Biochemist: A cysteine sits on a short strand with glutamates at either end, in a probable inactive acireductone dioxygenase from Chromadorea. Our binder is a nanobody, with each chain numbered sequentially.

The target is MVQIWQMEAYPCGDPRLPHHLFPPKMINPDELAKRTGTLYWKLDVSDQIGLSKRLTLLKKERSFKREDVFTLDAETTANFQDKIEELFEESCIAEDQARMIIDGCAYYDVEDKDGNWVRILCENGDLILIPAHTNFRFTTTPKNFVKMRRFFKDTENNTD

The starting nanobody is QVQLVESGGGLVQAGGSLRLSCAASGRTSNVAAFGWFRQAPGKERDIVAAILTRRGRTYYADSVKGRFTISRDNAKNTVYLQMNSLKPEDTAVYYCNAARAFSRRYLGGGSWGQGTQVTVSS

Here is the predicted structure of the unmutated complex.
Amino acid sequence: MVQIWQMEAYPCGDPRLPHHLFPPKMINPDELAKRTGTLYWKLDVSDQIGLSKRLTLLKKERSFKREDVFTLDAETTANFQDKIEELFEESCIAEDQARMIIDGCAYYDVEDKDGNWVRILCENGDLILIPAHTNFRFTTTPKNFVKMRRFFKDTENNTD
Amino acid sequence: QVQLVESGGGLVQAGGSLRLSCAASGRTSNVAAFGWFRQAPGKERDIVAAILTRRGRTYYADSVKGRFTISRDNAKNTVYLQMNSLKPEDTAVYYCNAARAFSRRYLGGGSWGQGTQVTVSS
């Protein structure tokens, strides 16, 4: 079961630590969707035919037109520390975005309607969709490694 | 496409106030944030303030906090910058920006206005 929890809005210390509240406040994917609009699926990456069919449907339903593979690895990424600090800055994009973890793990933090922050531990086969206009942050775990496919909606006005 | 037209610049004495306006037209649904930037002679264009379109959250450069207020009138599709307690250091061309992505470190791609001059005399 995917691990999702409410966290402090401005965590002290290293963002790559879990930053659970005390006591921990775990939530499920249905509550994640209700509070933030963020959707979650667990995909079987070993079933290439089923995965391909599932991703084709997702791309069609959400109008994702472009994708890439993103890797972040403390052993190979130049200026890794600067990069993870940059990625943890609170961000907002005017289109839906989807991310599927294909190796390693990472945290995605999303802000809910009340200004509370929710942290998602994303691991192999986890797929999330963060809706347009959602404030989010990204970091690794202490493992400092993640590889993921990223999906982008390329609207007619995205180049302005 | 988003078109932006700034107005409200001018000459003002130190300690005075100005209100800048940025009228937006076109497809504003693709805008995550509106921002005000400024560029003094020989300097790079710097962010002054930003406002998120969905939640209305605001951000300010440290040099203007407490003196400047960004706001947005959704019905008029207009973004404002209320500038109070103006200093000679605030002298610059002020630009409105409409961005598809926003973070405090990056301004995403998007549209810019033509700029409006603000001059603060001592």
């Amino acid at each position: 079961m995917v691990q999702i929890w409410q966290m402090e809005a401005y965590p002290c210390g290293d963002p790559r630590l879990p930053h659970h509240l005390f006591p921990p406040k775990m939530i499920n994917p249905d509550e994640l969707a209700k509070r933030t609009g963020t959707l979650y699926w667990k995909l079987d990456v070993s079933d290439q035919i089923g995965l391909s069919k599932r991703l084709t449907l997702l791309k069609k339903e959400r109008s994702f037109k472009r994708e890439d593979v993103f890797t972040l690895d403390a052993e190979t990424t130049a200026n890794f520390q600067d990069k993870i600090e940059e990625l943890f800055e609170e961000s907002c994009i005017a289109e839906d975005q989807a991310r599927m973890i294909i190796d390693g793990c990472a945290y995605y933090d999303v802000e809910d309607k009340d200004g509370n922050w929710v942290r998602i531990l994303c691991e192999n086969g986890d797929l999330i969709l963060i809706p347009a206009h959602t404030n989010f942050r990204f970091t690794t775990t202490p493992k400092n490694f993640v590889k993921m496919r990223r999906f982008f909606k390329d609207t007619e006005n995205n180049t302005d | 496409q988003v078109q932006l037209v700034e107005s409200g610049g001018g000459l003002v004495q130190a300690g005075g106030s100005l209100r800048l306006s940025c009228a937006a037209s076109g497809r504003t649904s693709n805008v995550a944030a509106f921002g005000w930037f400024r560029q003094a002679p020989g300097k790079e264009r710097d962010i002054v303030a930003a406002i998120l379109t969905r939640r209305g959250r605001t951000y300010y450069a440290d040099s203007v906090k407490g003196r400047f207020t960004i706001s947005r009138d959704n019905a008029k599709n207009t973004v404002y910058l209320q500038m109070n307690s103006l200093k000679p250091e605030d002298t610059a061309v002020y630009y409105c920006n409409a961005a598809r992505a926003f973070s405090r470190r990056y301004l995403g791609g998007g549209s810019w206005g033509q700029g409006t001059q603000v001059t603060v005399s001592s």

How do they meet?

Structural biologist: The structures and the effect of every edit are computed predictions, not measurements. In the binder's CDR3, R100 and F102 pair their backbones with target A94 and C92. In CDR2, R55 and R57 reach target glutamates. This design is our first baseline.

Biochemist: Will R57L/F102N/R105H/S111L let the binder engage the target more strongly?

Structural biologist: No, less strongly, by prediction. In the baseline, binder R57 forms salt bridges with target E90 and E111, and binder R105 rests against target E86 and E89. The variant cannot be placed reliably. Removing positive charges beside these acids may hurt, but no edit is isolated.

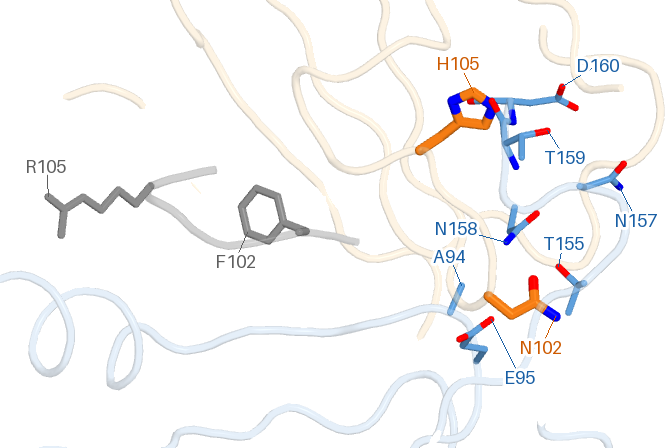
F102N and R105H are overlaid on the baseline pose, with old side chains gray, new ones orange, and target residues, including A94, E95 and N157, blue. In every panel, a dashed line is a polar contact in that particular model; the discussion ignores those that don't recur across predictions.

Biochemist: Say we engineer in R57Y/R105G/Y106L. Gain, loss, or no real change?

Structural biologist: A predicted loss, with no dependable pose. Binder Y106 has no steady contact to lose, so suspicion falls on the same arginines, whose charge neither tyrosine nor glycine supplies.

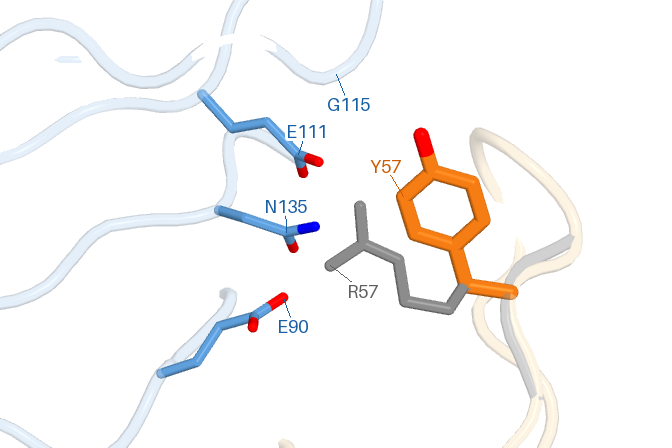
R57Y is overlaid on the baseline pose with target E90, E111 and N135.

Biochemist: Rank R55Y/F102W/S103T/R104P against the baseline.

Structural biologist: The baseline is predicted to bind more strongly. Its R55 forms a salt bridge with target E111, while its residues 102 to 104 run along target E89 to C92. The variant's placement is uncertain. Proline might distort that stretch, though the edits cannot be separated.

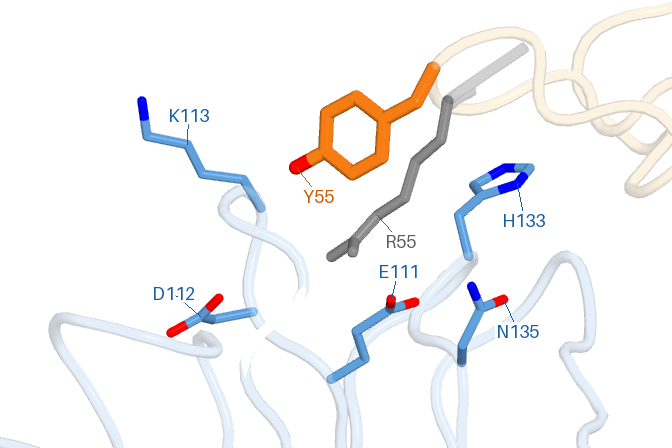
R55Y is shown with target E111, D112, K113 and H133.

Biochemist: Following G110Y, how does the binder compare?

Structural biologist: It is expected to bind comparably, so the baseline stays. This CDR3 position goes from no steady contact to grazing target N158, while binder Y59 loses its hydrogen bond to target E90.

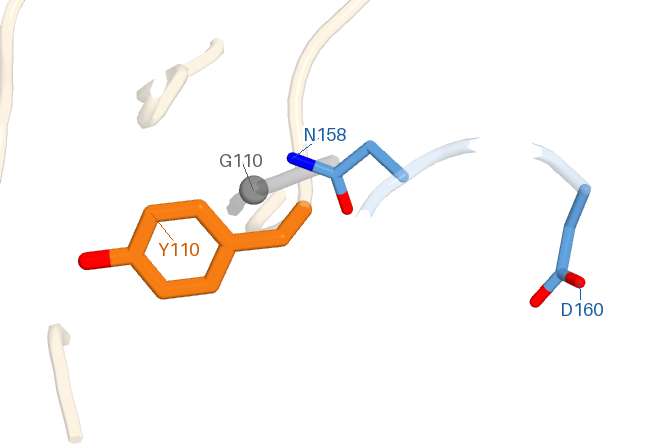
G110Y is shown with target N158 and D160.

Biochemist: Will R57E/Y59W/F102W/R105K strengthen engagement?

Structural biologist: No, predicted binding is weaker, and the pose is unresolved. R57E would face target E90 and E111 with a like charge, and Y59W removes the hydroxyl that bonds to E90. Either could contribute.

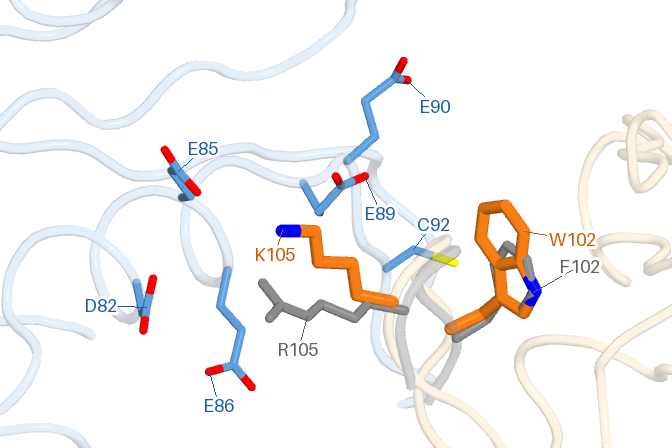
R105K and F102W are shown with target E86, E89, E90 and C92.

Biochemist: Take Y59H alone. Gain, loss, or no real change?

Structural biologist: A computed loss, without a trustworthy pose. Histidine can form hydrogen bonds, but it is shorter than tyrosine and may not reach from CDR2 to target E90.

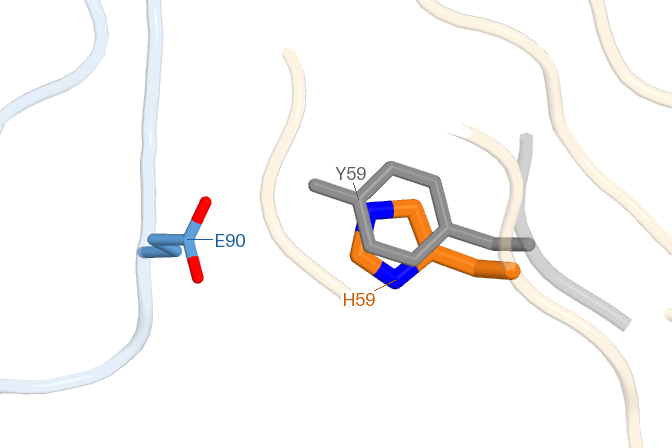
Y59H is shown with target E90.

Biochemist: Which binds more strongly, R100L or the baseline?

Structural biologist: The baseline, by prediction. Binder R100 makes a backbone bond to target A94 and a salt bridge to E95. Leucine could in principle keep the first but not the second, and the variant has no clear placement.

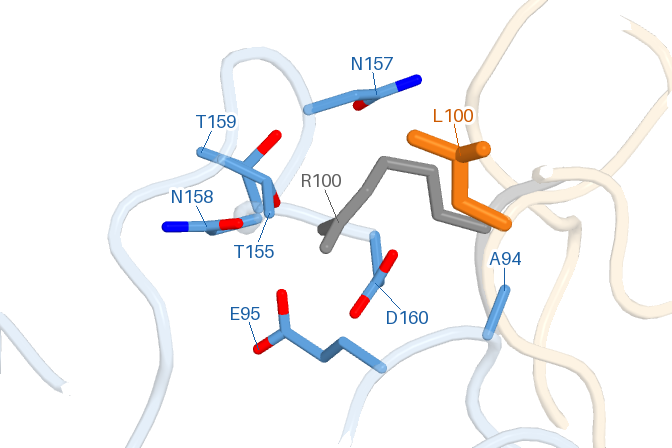
R100L is shown with target A94, E95 and N157.

Biochemist: How does R100M compare?

Structural biologist: It is modelled to bind worse, again with an uncertain pose. Methionine is long and flexible like arginine, so a polar group for target E95 may be what is missing.

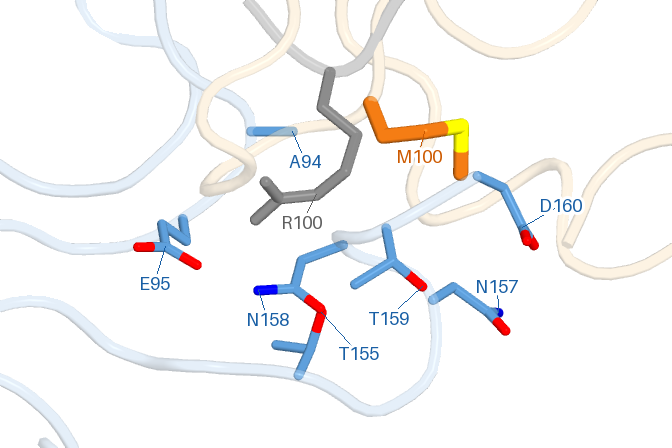
R100M is overlaid on the baseline pose with target A94, E95 and N157.

Biochemist: Will S111H make the binder engage more strongly?

Structural biologist: No, about as strongly in the prediction. Neither serine nor histidine at this CDR3 position keeps in touch with the target. The starting design remains the baseline.

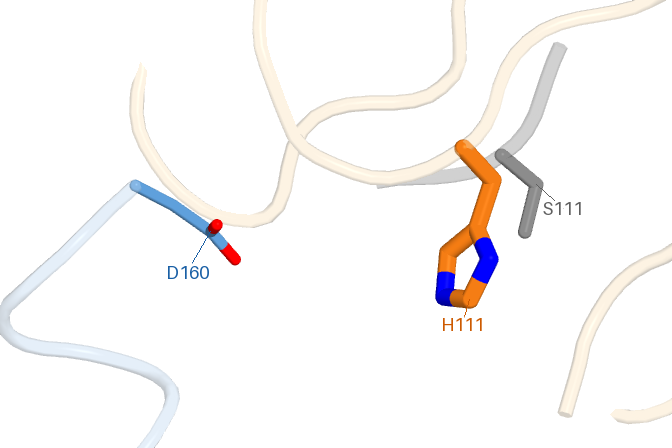
S111H is shown with target D160.

Biochemist: Say we introduce L52F. Gain, loss, or neither?

Structural biologist: A predicted loss. Binder L52, in CDR2, only brushes target N135, yet with phenylalanine the pose becomes unreliable. There may be too little room for a rigid ring.

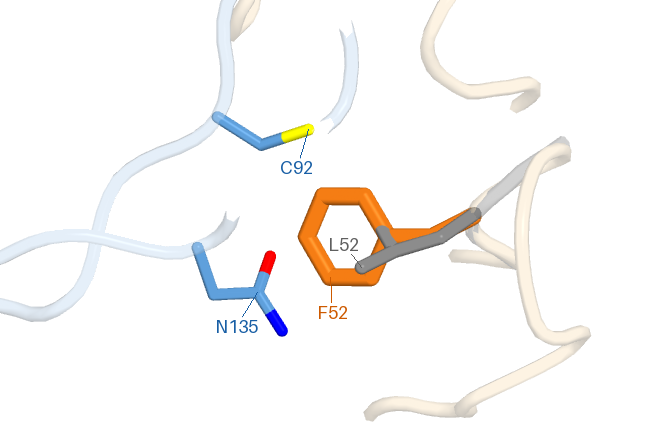
L52F is overlaid on the baseline pose with target C92 and N135.

Biochemist: Rank Y106R against the baseline.

Structural biologist: The variant appears stronger in the prediction and becomes the baseline. The CDR3 tyrosine has no steady contact, and arginine just reaches target E86. That hardly explains the gain, though longer-range attraction to this acidic patch is plausible.

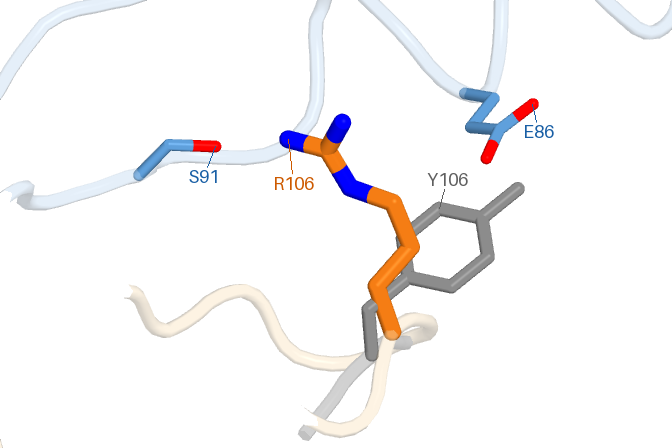
Y106R is shown with target E86 and S91.

Biochemist: With R57K added, how does the binder compare?

Structural biologist: It is predicted to bind better, and we carry the edit forward. Lysine keeps the salt bridges to target E90 and E111, while binder L52 and Y59 now settle against target C92 and E90, respectively. Perhaps the slimmer cation lets its neighbours sit closer.

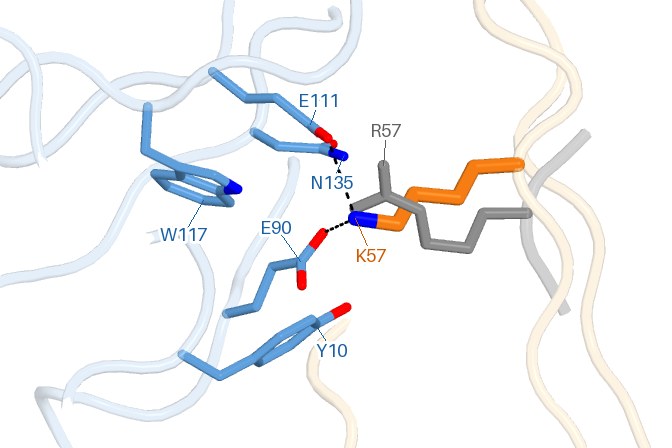
R57K is shown with target E90, E111, W117 and N135.

Biochemist: Will S103T tighten engagement?

Structural biologist: No, computed binding is about the same, so it is not kept. The binder's serine skims target E89, E90 and S91. Threonine, with its extra methyl, leans on S91 to no evident benefit.

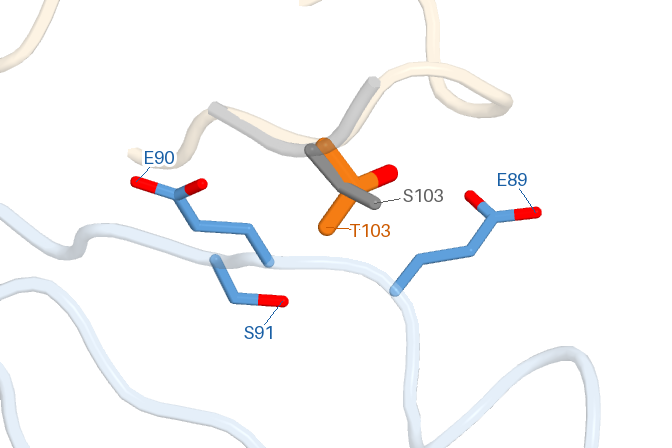
S103T is shown with target E89, E90 and S91.

Biochemist: Suppose we make A32F/T53S/R54L/S103T. Gain, loss, or no real change?

Structural biologist: A large predicted loss, with no reliable placement. In the baseline, CDR1's A32 nestles against target C92, I93 and A94, and binder T53 and R54 lie by target H133. Since S103T alone is neutral, crowding by phenylalanine or disruption around H133 seems the likelier cause.

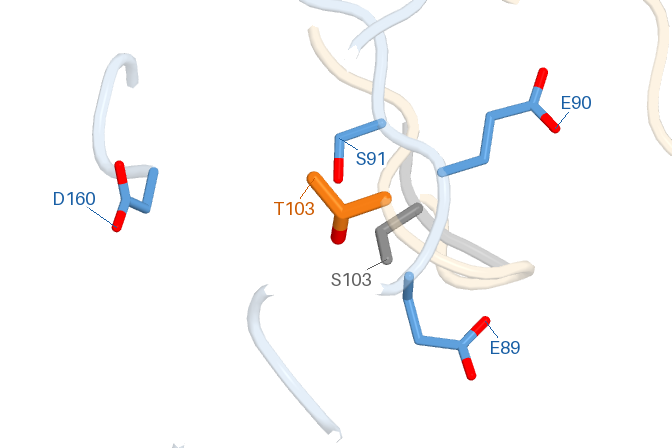
S103T is overlaid on the baseline pose with target E89, E90 and S91.

Biochemist: Which is stronger, N30D/R100Y/F102W/S103T or the baseline?

Structural biologist: The variant is predicted stronger, and all its edits enter the baseline. Binder R100, by now paired with target D154, gives way to a tyrosine that keeps the backbone bond to target A94, hydrogen-bonds to E95, and lies against I93, N157 and their neighbours. Unlike leucine or methionine, it offers a polar tip as well as packing surface.

Binder W102 keeps the backbone bond to target C92 and adds packing against E90 and S91. Binder T103 hydrogen-bonds to target S91, while binder position 30 still only grazes target A94. Elsewhere, binder R104 pairs its backbone with target E90, and binder R54 bonds to target H133. The aromatics look helpful, but the gain belongs to the set.

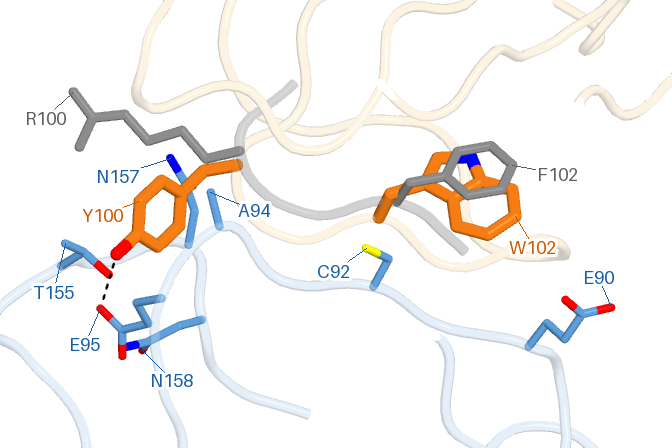
R100Y and F102W are shown with target E90, C92, A94, E95 and N157.

Biochemist: Following R55Y/A99P/L107E, how does the binder compare?

Structural biologist: It is expected to bind better and becomes the baseline. Binder position 55 trades its salt bridge to target E111, and its bonds to the nearby backbone, for ring packing against target D112 and K113. Binder positions 99 and 107 have no steady contact before or after, though they might shape CDR3.

The backbones of binder S29 and V31 now bond to target H133, while the R54 and T103 bonds I just described are lost. R55Y also appears in an earlier losing variant, so its context seems to matter.

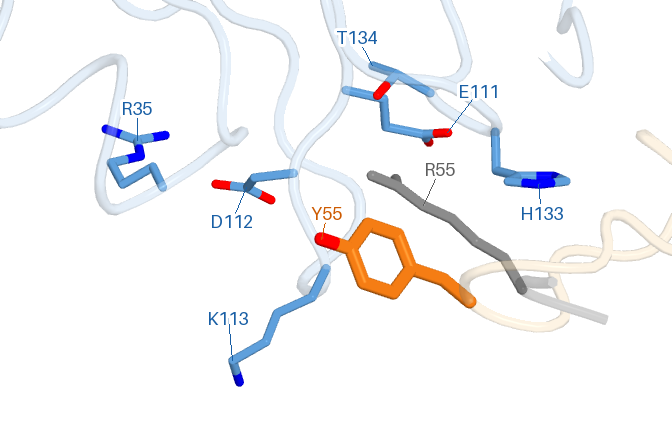
R55Y is shown with target E111, D112, K113, H133 and T134.

Biochemist: Which design is best overall?

Structural biologist: This baseline, carrying N30D/R55Y/R57K/A99P/R100Y/F102W/S103T/Y106R/L107E. It is predicted to bind far better than the start, with a confidently modelled interface.

Its sequence is QVQLVESGGGLVQAGGSLRLSCAASGRTSDVAAFGWFRQAPGKERDIVAAILTRYGKTYYADSVKGRFTISRDNAKNTVYLQMNSLKPEDTAVYYCNAPYAWTRRREGGGSWGQGTQVTVSS

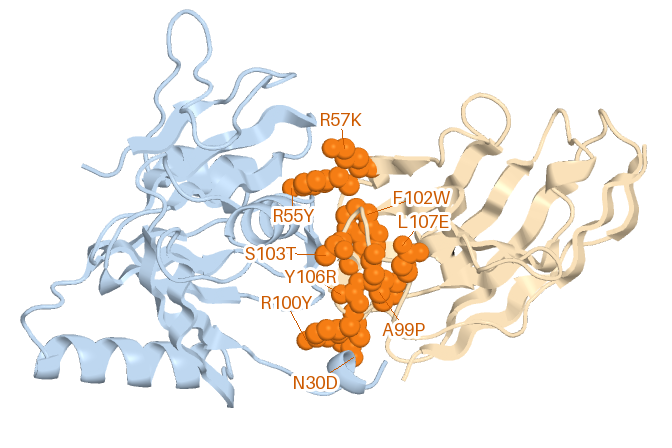
The final complex shows the target in pale blue and the binder in pale orange, with side chains that differ from the start as orange spheres.

Biochemist: So what does this target want from a binder?

Structural biologist: The predictions favor a CDR3 whose backbone at 100, 102 and 104 pairs with target A94, C92 and E90. Position 100 seems to need a polar tip for target E95, and tyrosine there with tryptophan at 102 does well within a combined change. In CDR2, they favor a cation at 57, preferably lysine, for target E90 and E111, with tyrosine at 59 and leucine at 52. Tyrosine at 55 can suit target D112 and K113, while CDR1's backbone and binder T53 and R54 hold target H133.

They disfavor phenylalanine at binder 52, histidine at 59, and leucine or methionine at 100. Bulk at 32 and loss of positive charge at 57 or 105 also look risky, though only combined edits suggest it. The edits tried at binder 110 and 111 make little predicted difference.